The target is a bacterial pyruvate ferredoxin oxidoreductase.

Target sequence: MLEIRFHGRGGQGTVIASKVLAVAVAKEGRYVQTFPEYGVERRGAPVVAFTRIDTEPIYIRSKIYAPDHLLVLDPTLIAAIDVTEGLKSGGWIIINTEKKAADFPQFKDFKVAIVDATSIALKHRIGSKAAPIVNSAILGAFAKITGFVGIEAVREAVHELSPVKKDENVKAAQEAYDVAKAPEEK

Starting minibinder: QELIEELENNFILVGRSKDPEEAMKQAQEFVKKLREEYGIDIYNVIIFVFFDDDDGEYLAFVRLVKKQ

Co-folded model of the target and the binder:
């Protein structure tokens, strides 16, 4: 059982990212549930989505209280909320940022990886200049950093599920995959 | 059949409730019936839950993906 939490804001593709990941891992032979944070009544609140993955059929219906990994689509959330609440020790935190992993010492108990998915989305004109859509790029980074899903499955799922600019979204995922780096143990 | 082919290509709405666990349960019951009626062991199953702001309800979708 692998459980992933996504943190974003409205218009950043947070729910689409969880759905694309679900399709990608299903193409690689896994069972998947994907769902939003339940019971959020505040409009304009941060968007939280979840993906639960297993090699066996999934019969549980509970929330995810202790995710294995995080994807942070909007780094401004790091100062606004505790994005690490319930995160298992030694989990990956993959952050859309131009900063370096060393700039996040508060995450020392976790593995931090970075990707500048915003610049990649802007380069390919995905979303608007004021509100770039980073979901495809951050999933490419997830594939590289974790190895949990292959880039080919991610590219196929991105192409299928991106509502517009399908080829550009695939290129964004591939570019993020190519440039993303887990910090070596340094 | 046509239902299985549709599920291979699309997310199909199969459950809805103001209670998200109930919406998930309806999707799981739908999958159970698919397994009993058609034998879906050659497929992986995705359950996708979406919150519809307009109606204030959770919508549960199912999709099938062939195993490699």
């Amino acid at each position: 059982m692998l459980e992933i939490r996504f943190h974003g804001r409205g218009g950043q593709g947070t729910v689409i990212a969880s759905k694309v990941l679900a399709v990608a891992v299903a193409k690689e032979g896994r069972y998947v549930q994907t769902f939003p944070e339940y019971g959020v009544e505040r409009r304009g609140a941060p968007v939280v989505a979840f993906t639960r993955i297993d090699t066996e059929p999934i019969y549980i219906r509970s929330k995810i209280y202790a995710p294995d990994h995080l994807l942070v689509l909007d780094p401004t959330l790091i100062a606004a909320i505790d994005v690490t609440e319930g995160l298992k020790s030694g989990g990956w935190i993959i952050i859309n940022t131009e900063k370096k992993a060393a700039d996040f010492p508060q995450f020392k108990d976790f593995k931090v990886a970075i990707v500048d998915a915003t610049s990649i989305a802007l380069k390919h004109r995905i979303g608007s200049k004021a509100a770039p859509i980073v979901n495809s790029a951050i999933l490419g980074a997830f594939a590289k950093i974790t190895g949990f899903v292959g880039i080919e499955a991610v590219r196929e799922a991105v192409h299928e599920l991106s509502p517009v600019k399908k080829d550009e979204n695939v290129k964004a995922a591939q570019e993020a995959y190519d440039v993303a780096k887990a910090p070596e143990e340094k | 059949q046509e239902l299985i082919e549709e599920l291979e290509n699309n997310f199909i709405l199969v459950g809805r409730s103001k209670d998200p666990e109930e919406a998930m349960k309806q999707a799981q019951e739908f999958v159970k019936k698919l397994r009993e009626e058609y034998g879906i062991d050659i497929y992986n199953v995705i359950i996708f839950v979406f919150f519809d702001d307009d109606d204030g309800e959770y919508l549960a979708f199912v999709r099938l993906v062939k195993k490699q």

All structures and binding outcomes here are predictions, with no experimental measurements behind them.

## Round 1: Gln28 and Arg63

What does Q28Y+R63V do to the starting binder?

Prediction: Binding is greatly reduced. Binder Gln28, on helix 2, originally hydrogen-bonds to the backbone of target Tyr59 and Ile60, while binder Arg63 forms a salt bridge with target Glu160. The variant cannot be placed reliably, perhaps because it disrupts these polar links.

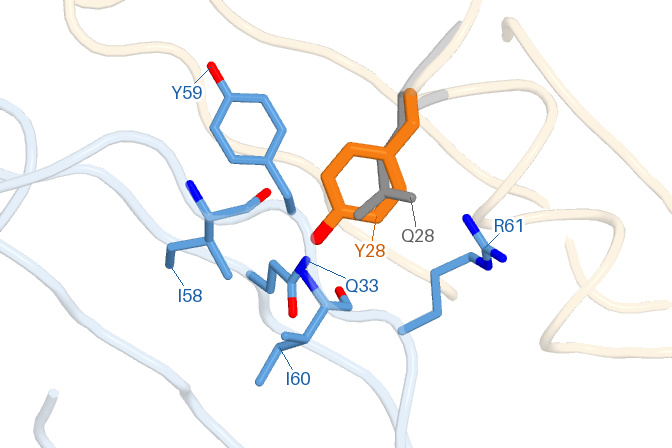
Q28Y overlaid on the earlier pose near target Tyr59 and Ile60, with the old side chain gray, the new orange and target residues blue. These views use one predicted model apiece and draw its polar contacts as dashes; the discussion ignores those that don't recur across predictions.

## Round 2: Met24 and Asn44

How does M24Y+N44V fare?

Prediction: It is a much poorer predicted binder, with no dependable pose. Tyrosine may crowd the spot where binder Met24 meets target Gln33 and Arg61, and valine lacks the amide of binder Asn44, which hydrogen-bonds to target Ala26's backbone.

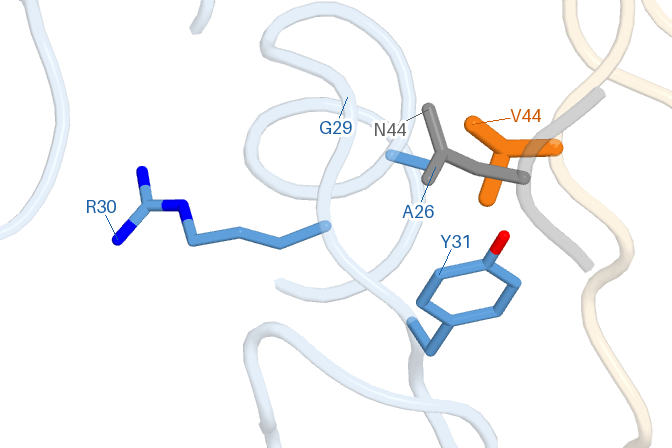
N44V beside target Ala26, Gly29 and Arg30.

## Round 3: Strands 2 and 3

What follows from Y43R+N44S+I46G+V65P?

Prediction: Predicted binding is far weaker, and the docking is uncertain. Glycine removes the binder side chain covering target Ala22, Val23 and Ala26. Proline may also distort strand 3 where it meets target Ala26 and Lys27.

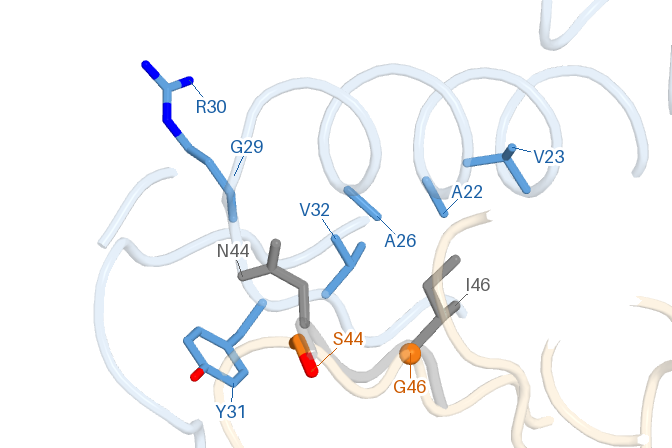
N44S+I46G overlaid on the earlier pose near target Ala22, Val23 and Ala26.

## Round 4: Helix and sheet

Does E21Q+Q28W+F48T+R63N help?

Prediction: Predicted binding is sharply reduced. No trustworthy pose emerges, but threonine probably covers less of target Val15, Lys19 and Thr34 than binder Phe48 does, and neutral asparagine cannot keep the salt bridge to target Glu160.

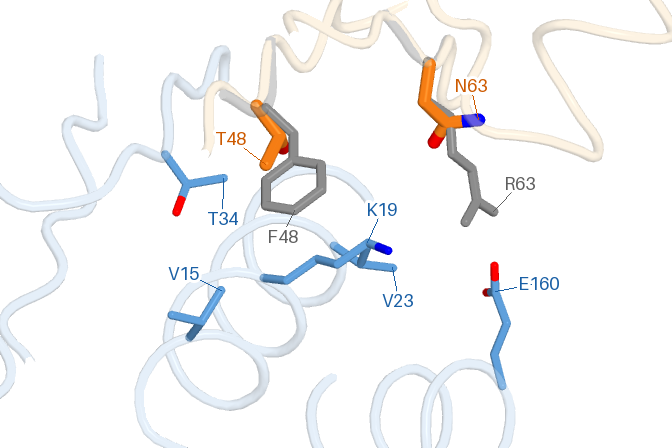
F48T+R63N overlaid on the earlier pose near target Lys19, Thr34 and Glu160.

## Round 5: Aliphatic side chains

What about V45I+F48I+D53N+Y58L?

Prediction: This is a far poorer predicted binder, and its placement is unresolved. Possible causes include removing the rings of binder Phe48 and Tyr58; the latter rests against target Pro36 and Tyr38 and hydrogen-bonds to target Gly39's backbone.

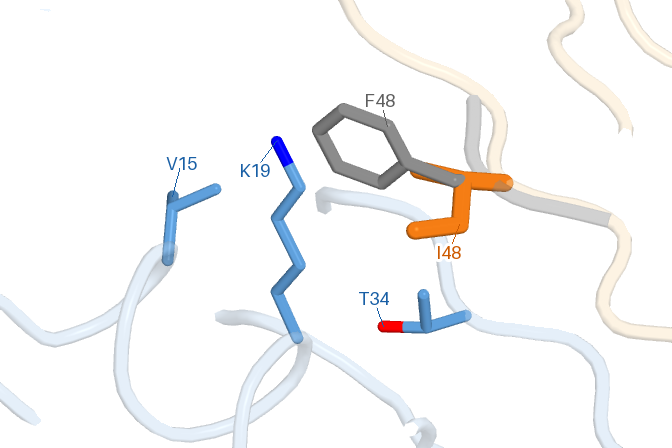
F48I beside target Val15, Lys19 and Thr34.

## Round 6: The C-terminus

How does the binder respond to K67F+Q68E?

Prediction: Its predicted binding is much weaker. Binder Lys67 hydrogen-bonds to target Tyr31, whereas phenylalanine lies against target Glu28 and Gly29. Binder residue 68 only grazes target Lys27 either way. The lost hydrogen bond may contribute, though contacts also shift elsewhere.

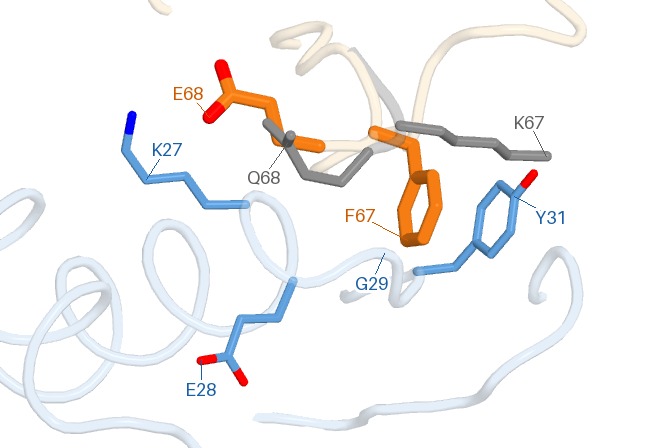
K67F+Q68E near target Lys27, Glu28, Gly29 and Tyr31.

## Round 7: Gln28 and Ile47

What comes of Q28W+I47Q?

Prediction: Predicted binding is greatly reduced. Binder Gln47 keeps the backbone pairing with target Val32 and Thr34 and adds a hydrogen bond to target Gln33. Binder Trp28 leans on target Tyr59 but loses glutamine's bonds to the target backbone, which may outweigh that gain.

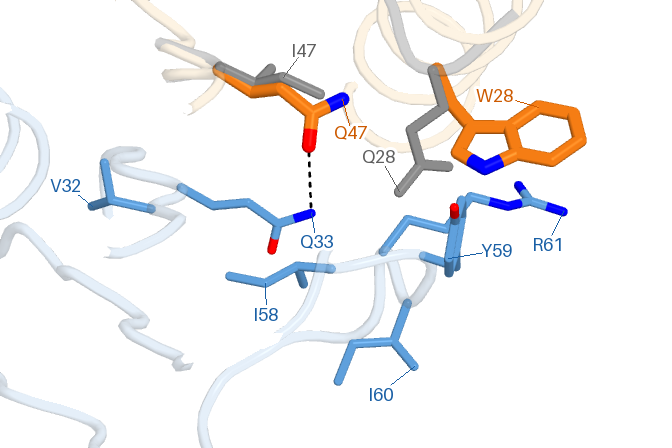
Q28W+I47Q near target Gln33, Tyr59 and Ile60.

## Round 8: Pro20 and Lys67

Does P20E+K67M make a difference?

Prediction: It makes a much poorer predicted binder, without a reliable pose. Charged glutamate may suit target Tyr38 less well than proline's ring, and methionine cannot reproduce lysine's hydrogen bond to target Tyr31.

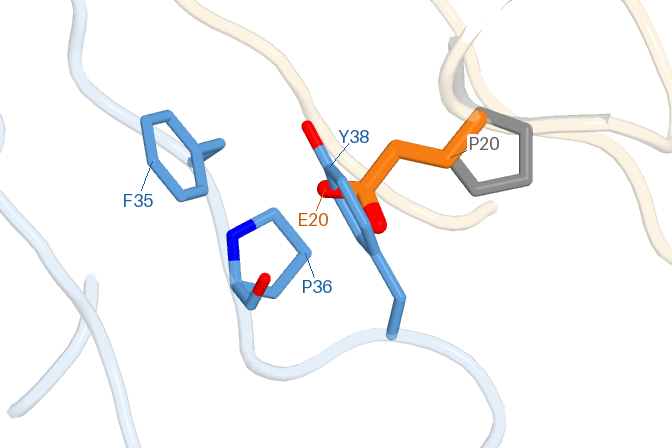
P20E overlaid on the earlier pose near target Tyr38.

## Round 9: Larger sheet residues

What happens with Q28I+I46F+V49F+V65R?

Prediction: Far weaker predicted binding results, and the arrangement is unclear. Compact binder Ile46 and Val65 sit against a target helix, and binder Val49 against target Phe35 and Pro36. Larger residues may not fit, while binder position 28 also loses its amide.

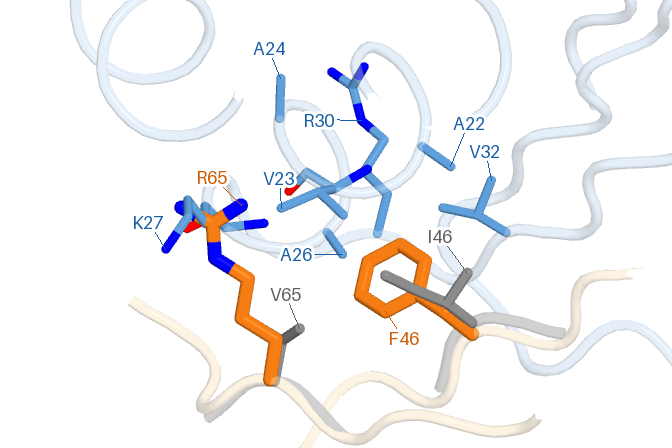
I46F+V65R overlaid on the earlier pose near target Val23, Ala26 and Lys27.

## Round 10: Asn44 and Val65

How does N44Y+V65I fare?

Prediction: Predicted binding is improved. Binder Tyr44 gives up the hydrogen bond to target Ala26 but extends its packing from target Gly29 and Arg30 to Tyr31. Binder Ile65, slightly larger than valine, stays against target Ala26 and Lys27. Either could bury more surface, and both carry forward in the best design so far.

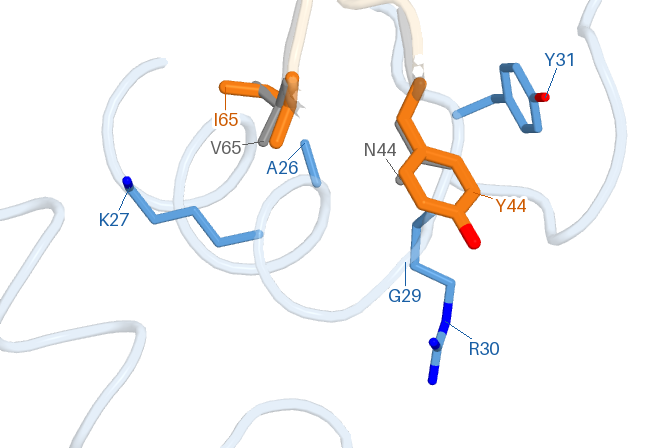
N44Y+V65I near target Ala26, Lys27 and Tyr31.

## Round 11: Along strand 2

What does Y43F+F48M+F50E+D53E do?

Prediction: It gives a better predicted binder. Where binder Phe50 only brushes target Val15, glutamate forms a salt bridge with target Lys19, a plausible but unisolated source of the gain. Binder Met48 retains contact with target Lys19 and Thr34, though not Val15, and binder positions 43 and 53 hardly engage. All four replacements join the best design so far.

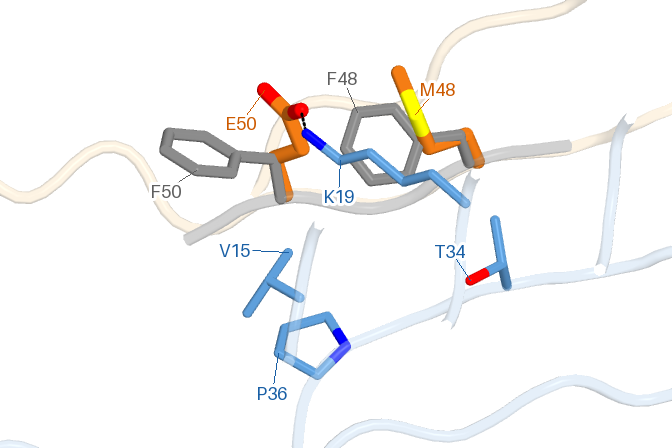
F48M+F50E beside target Val15, Lys19 and Thr34.

## Round 12: Prolines in the sheet

What is the effect of Q28R+I46P+F51P+Y58V?

Prediction: Predicted binding is much weaker, with no convincing placement. The prolines probably deform binder strand 2, which pairs with the target's strand. The hydrogen bonds made by binder Gln28 and Tyr58 are also at risk.

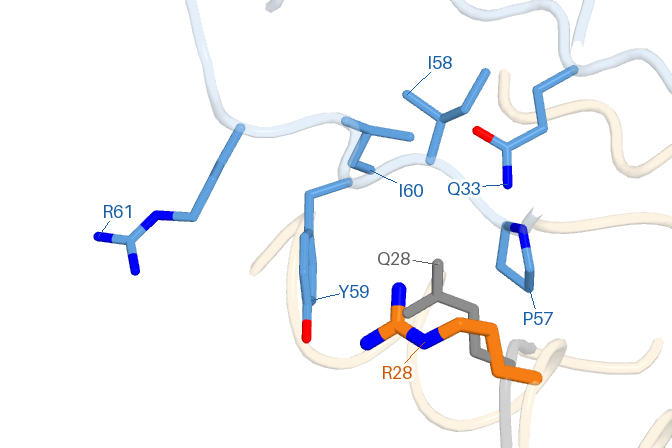
Q28R near target Ile58, Tyr59, Ile60 and Arg61.

## Round 13: Met24 and Lys25

Does M24L+K25L help?

Prediction: Predicted binding is essentially unchanged. Both leucines still touch target Arg61, and binder Leu24 still meets target Gln33, suggesting that nonpolar bulk suffices here. The pair is not carried forward.

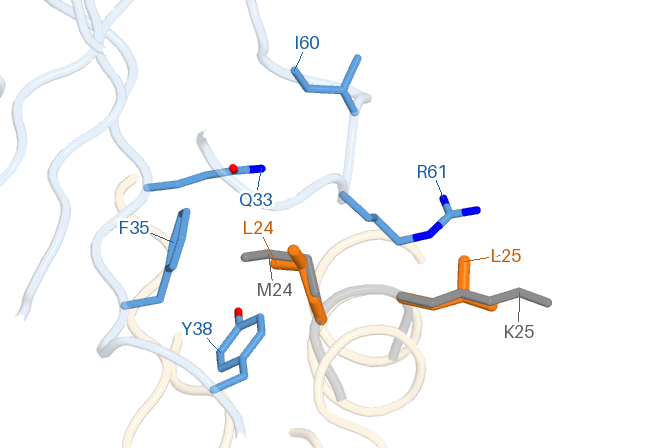
M24L+K25L beside target Gln33 and Arg61.

## Round 14: Two tyrosines

What about Y44I+Y58F?

Prediction: Predicted binding is reduced. Binder Ile44 keeps tyrosine's neighbours and adds target Ala26. Lacking a hydroxyl, binder Phe58 loses the bond to target Gly39 and only skims target Tyr38, which may be the costlier change.

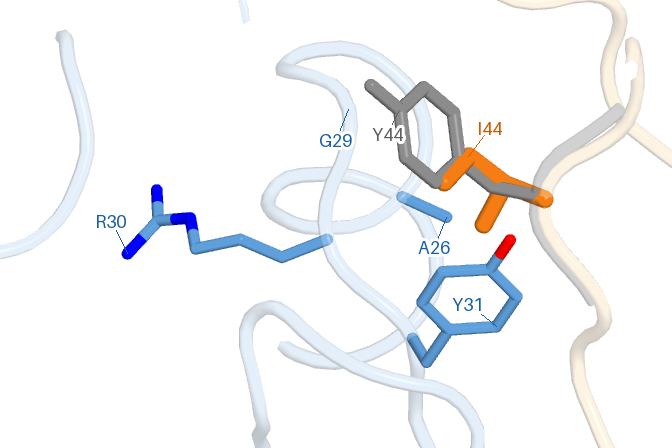
Y44I beside target Ala26, Gly29, Arg30 and Tyr31.

## Round 15: Helix 2 and strand 2

Where does E21F+Q28K+F43A+Y44M lead?

Prediction: The result is a far poorer predicted binder. In the best design so far, binder Gln28 hydrogen-bonds to target Arg61 and the backbone of target Ile58, Tyr59 and Ile60; lysine keeps only the Ile60 link. Binder Phe21 switches from target Arg61 to Tyr38, and binder Met24 and Lys25 also leave that arginine. Binder Met44 preserves its packing, so a loosened helix seems the likelier cause.

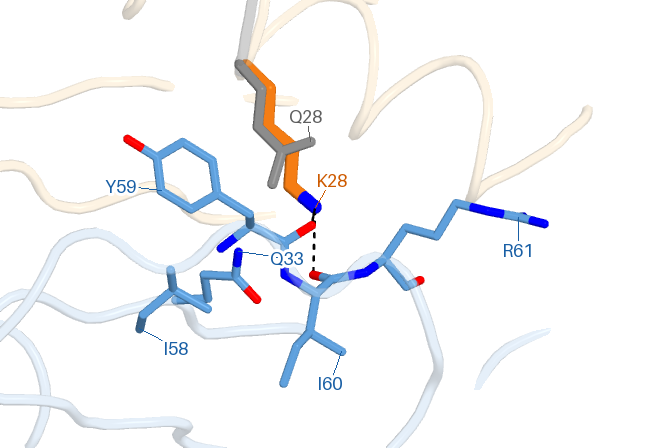
Q28K near target Ile58, Tyr59, Ile60 and Arg61.

## Round 16: Pro20, Arg35 and two rings

How does P20L+R35E+F43Q+Y44F compare?

Prediction: Predicted binding is weaker. Binder Phe44 keeps tyrosine's contacts, and binder positions 35 and 43 remain marginal. Binder Leu20 trades target Tyr38 for Phe35 and Lys63, while binder Tyr58 also loses that tyrosine, so uncovering it may explain the decline.

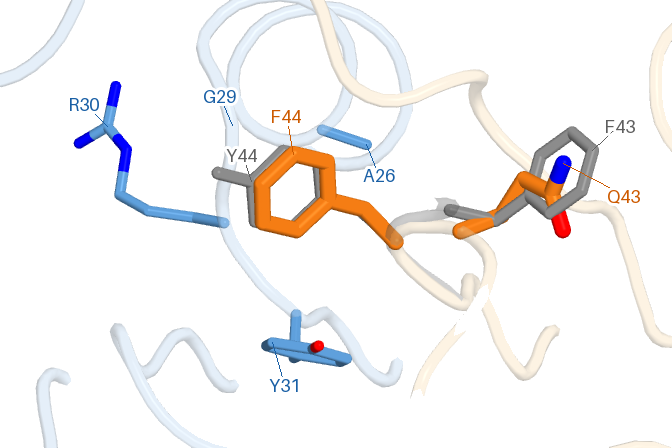
F43Q+Y44F near target Gly29, Arg30 and Tyr31.

## Round 17: Strand 2 and its loop

What follows from Y44N+V49F+E50I+E53Q?

Prediction: Predicted binding is greatly reduced, and no pose is dependable. The binder loses the ring facing target Tyr31 and the charge paired with target Lys19, while binder Phe49 may crowd target Phe35 and Pro36.

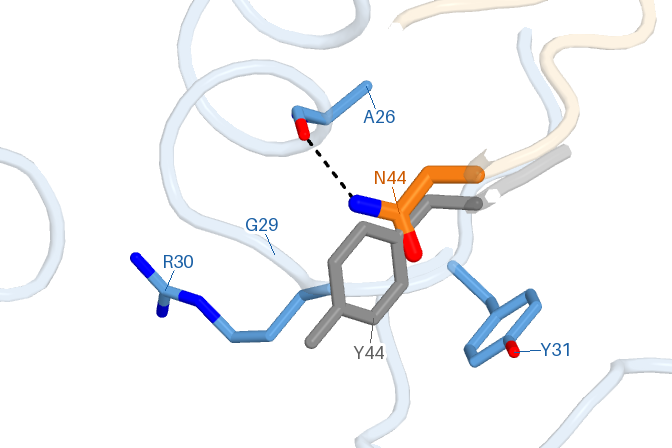
Y44N beside target Ala26, Gly29, Arg30 and Tyr31.

## What this target wants

The best design overall comes from round 11 and carries Y43F+N44Y+F48M+F50E+D53E+V65I.

Final sequence: QELIEELENNFILVGRSKDPEEAMKQAQEFVKKLREEYGIDIFYVIIMVEFDEDDGEYLAFVRLIKKQ

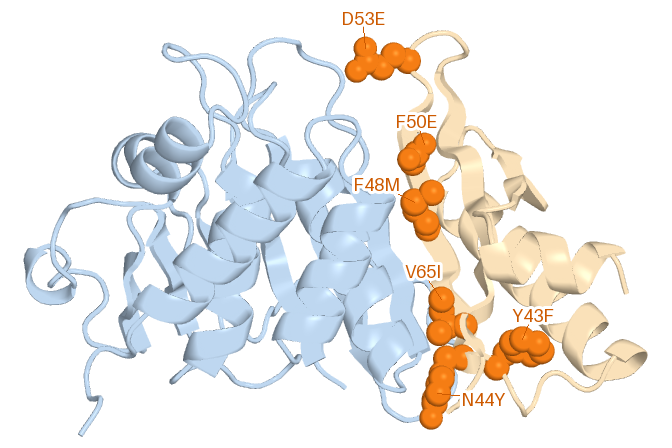
The final complex, with the target pale blue, the binder pale orange and side chains differing from the start as orange spheres.

The predictions favor a binder strand whose Val45, Ile47 and Val49 pair with the backbone of target Val32 and Thr34. Around it, they favor branched nonpolar residues at binder positions 46 and 65 against target Ala26, tyrosine at binder 44 beside target Tyr31, and methionine at binder 48 with glutamate at 50 around target Lys19.

The favored polar links join binder Gln28 to the target's Ile58–Arg61 loop, binder Tyr58 to target Gly39, binder Arg63 to target Glu160, and binder Lys67 to target Tyr31. Binder positions 24 and 25 tolerate leucine.

The predictions argue against replacing binder Gln28, Tyr58 or Pro20, putting proline or glycine in the strands, or placing phenylalanine at binder 49. Every round combines replacements, so these preferences for single positions remain inferences.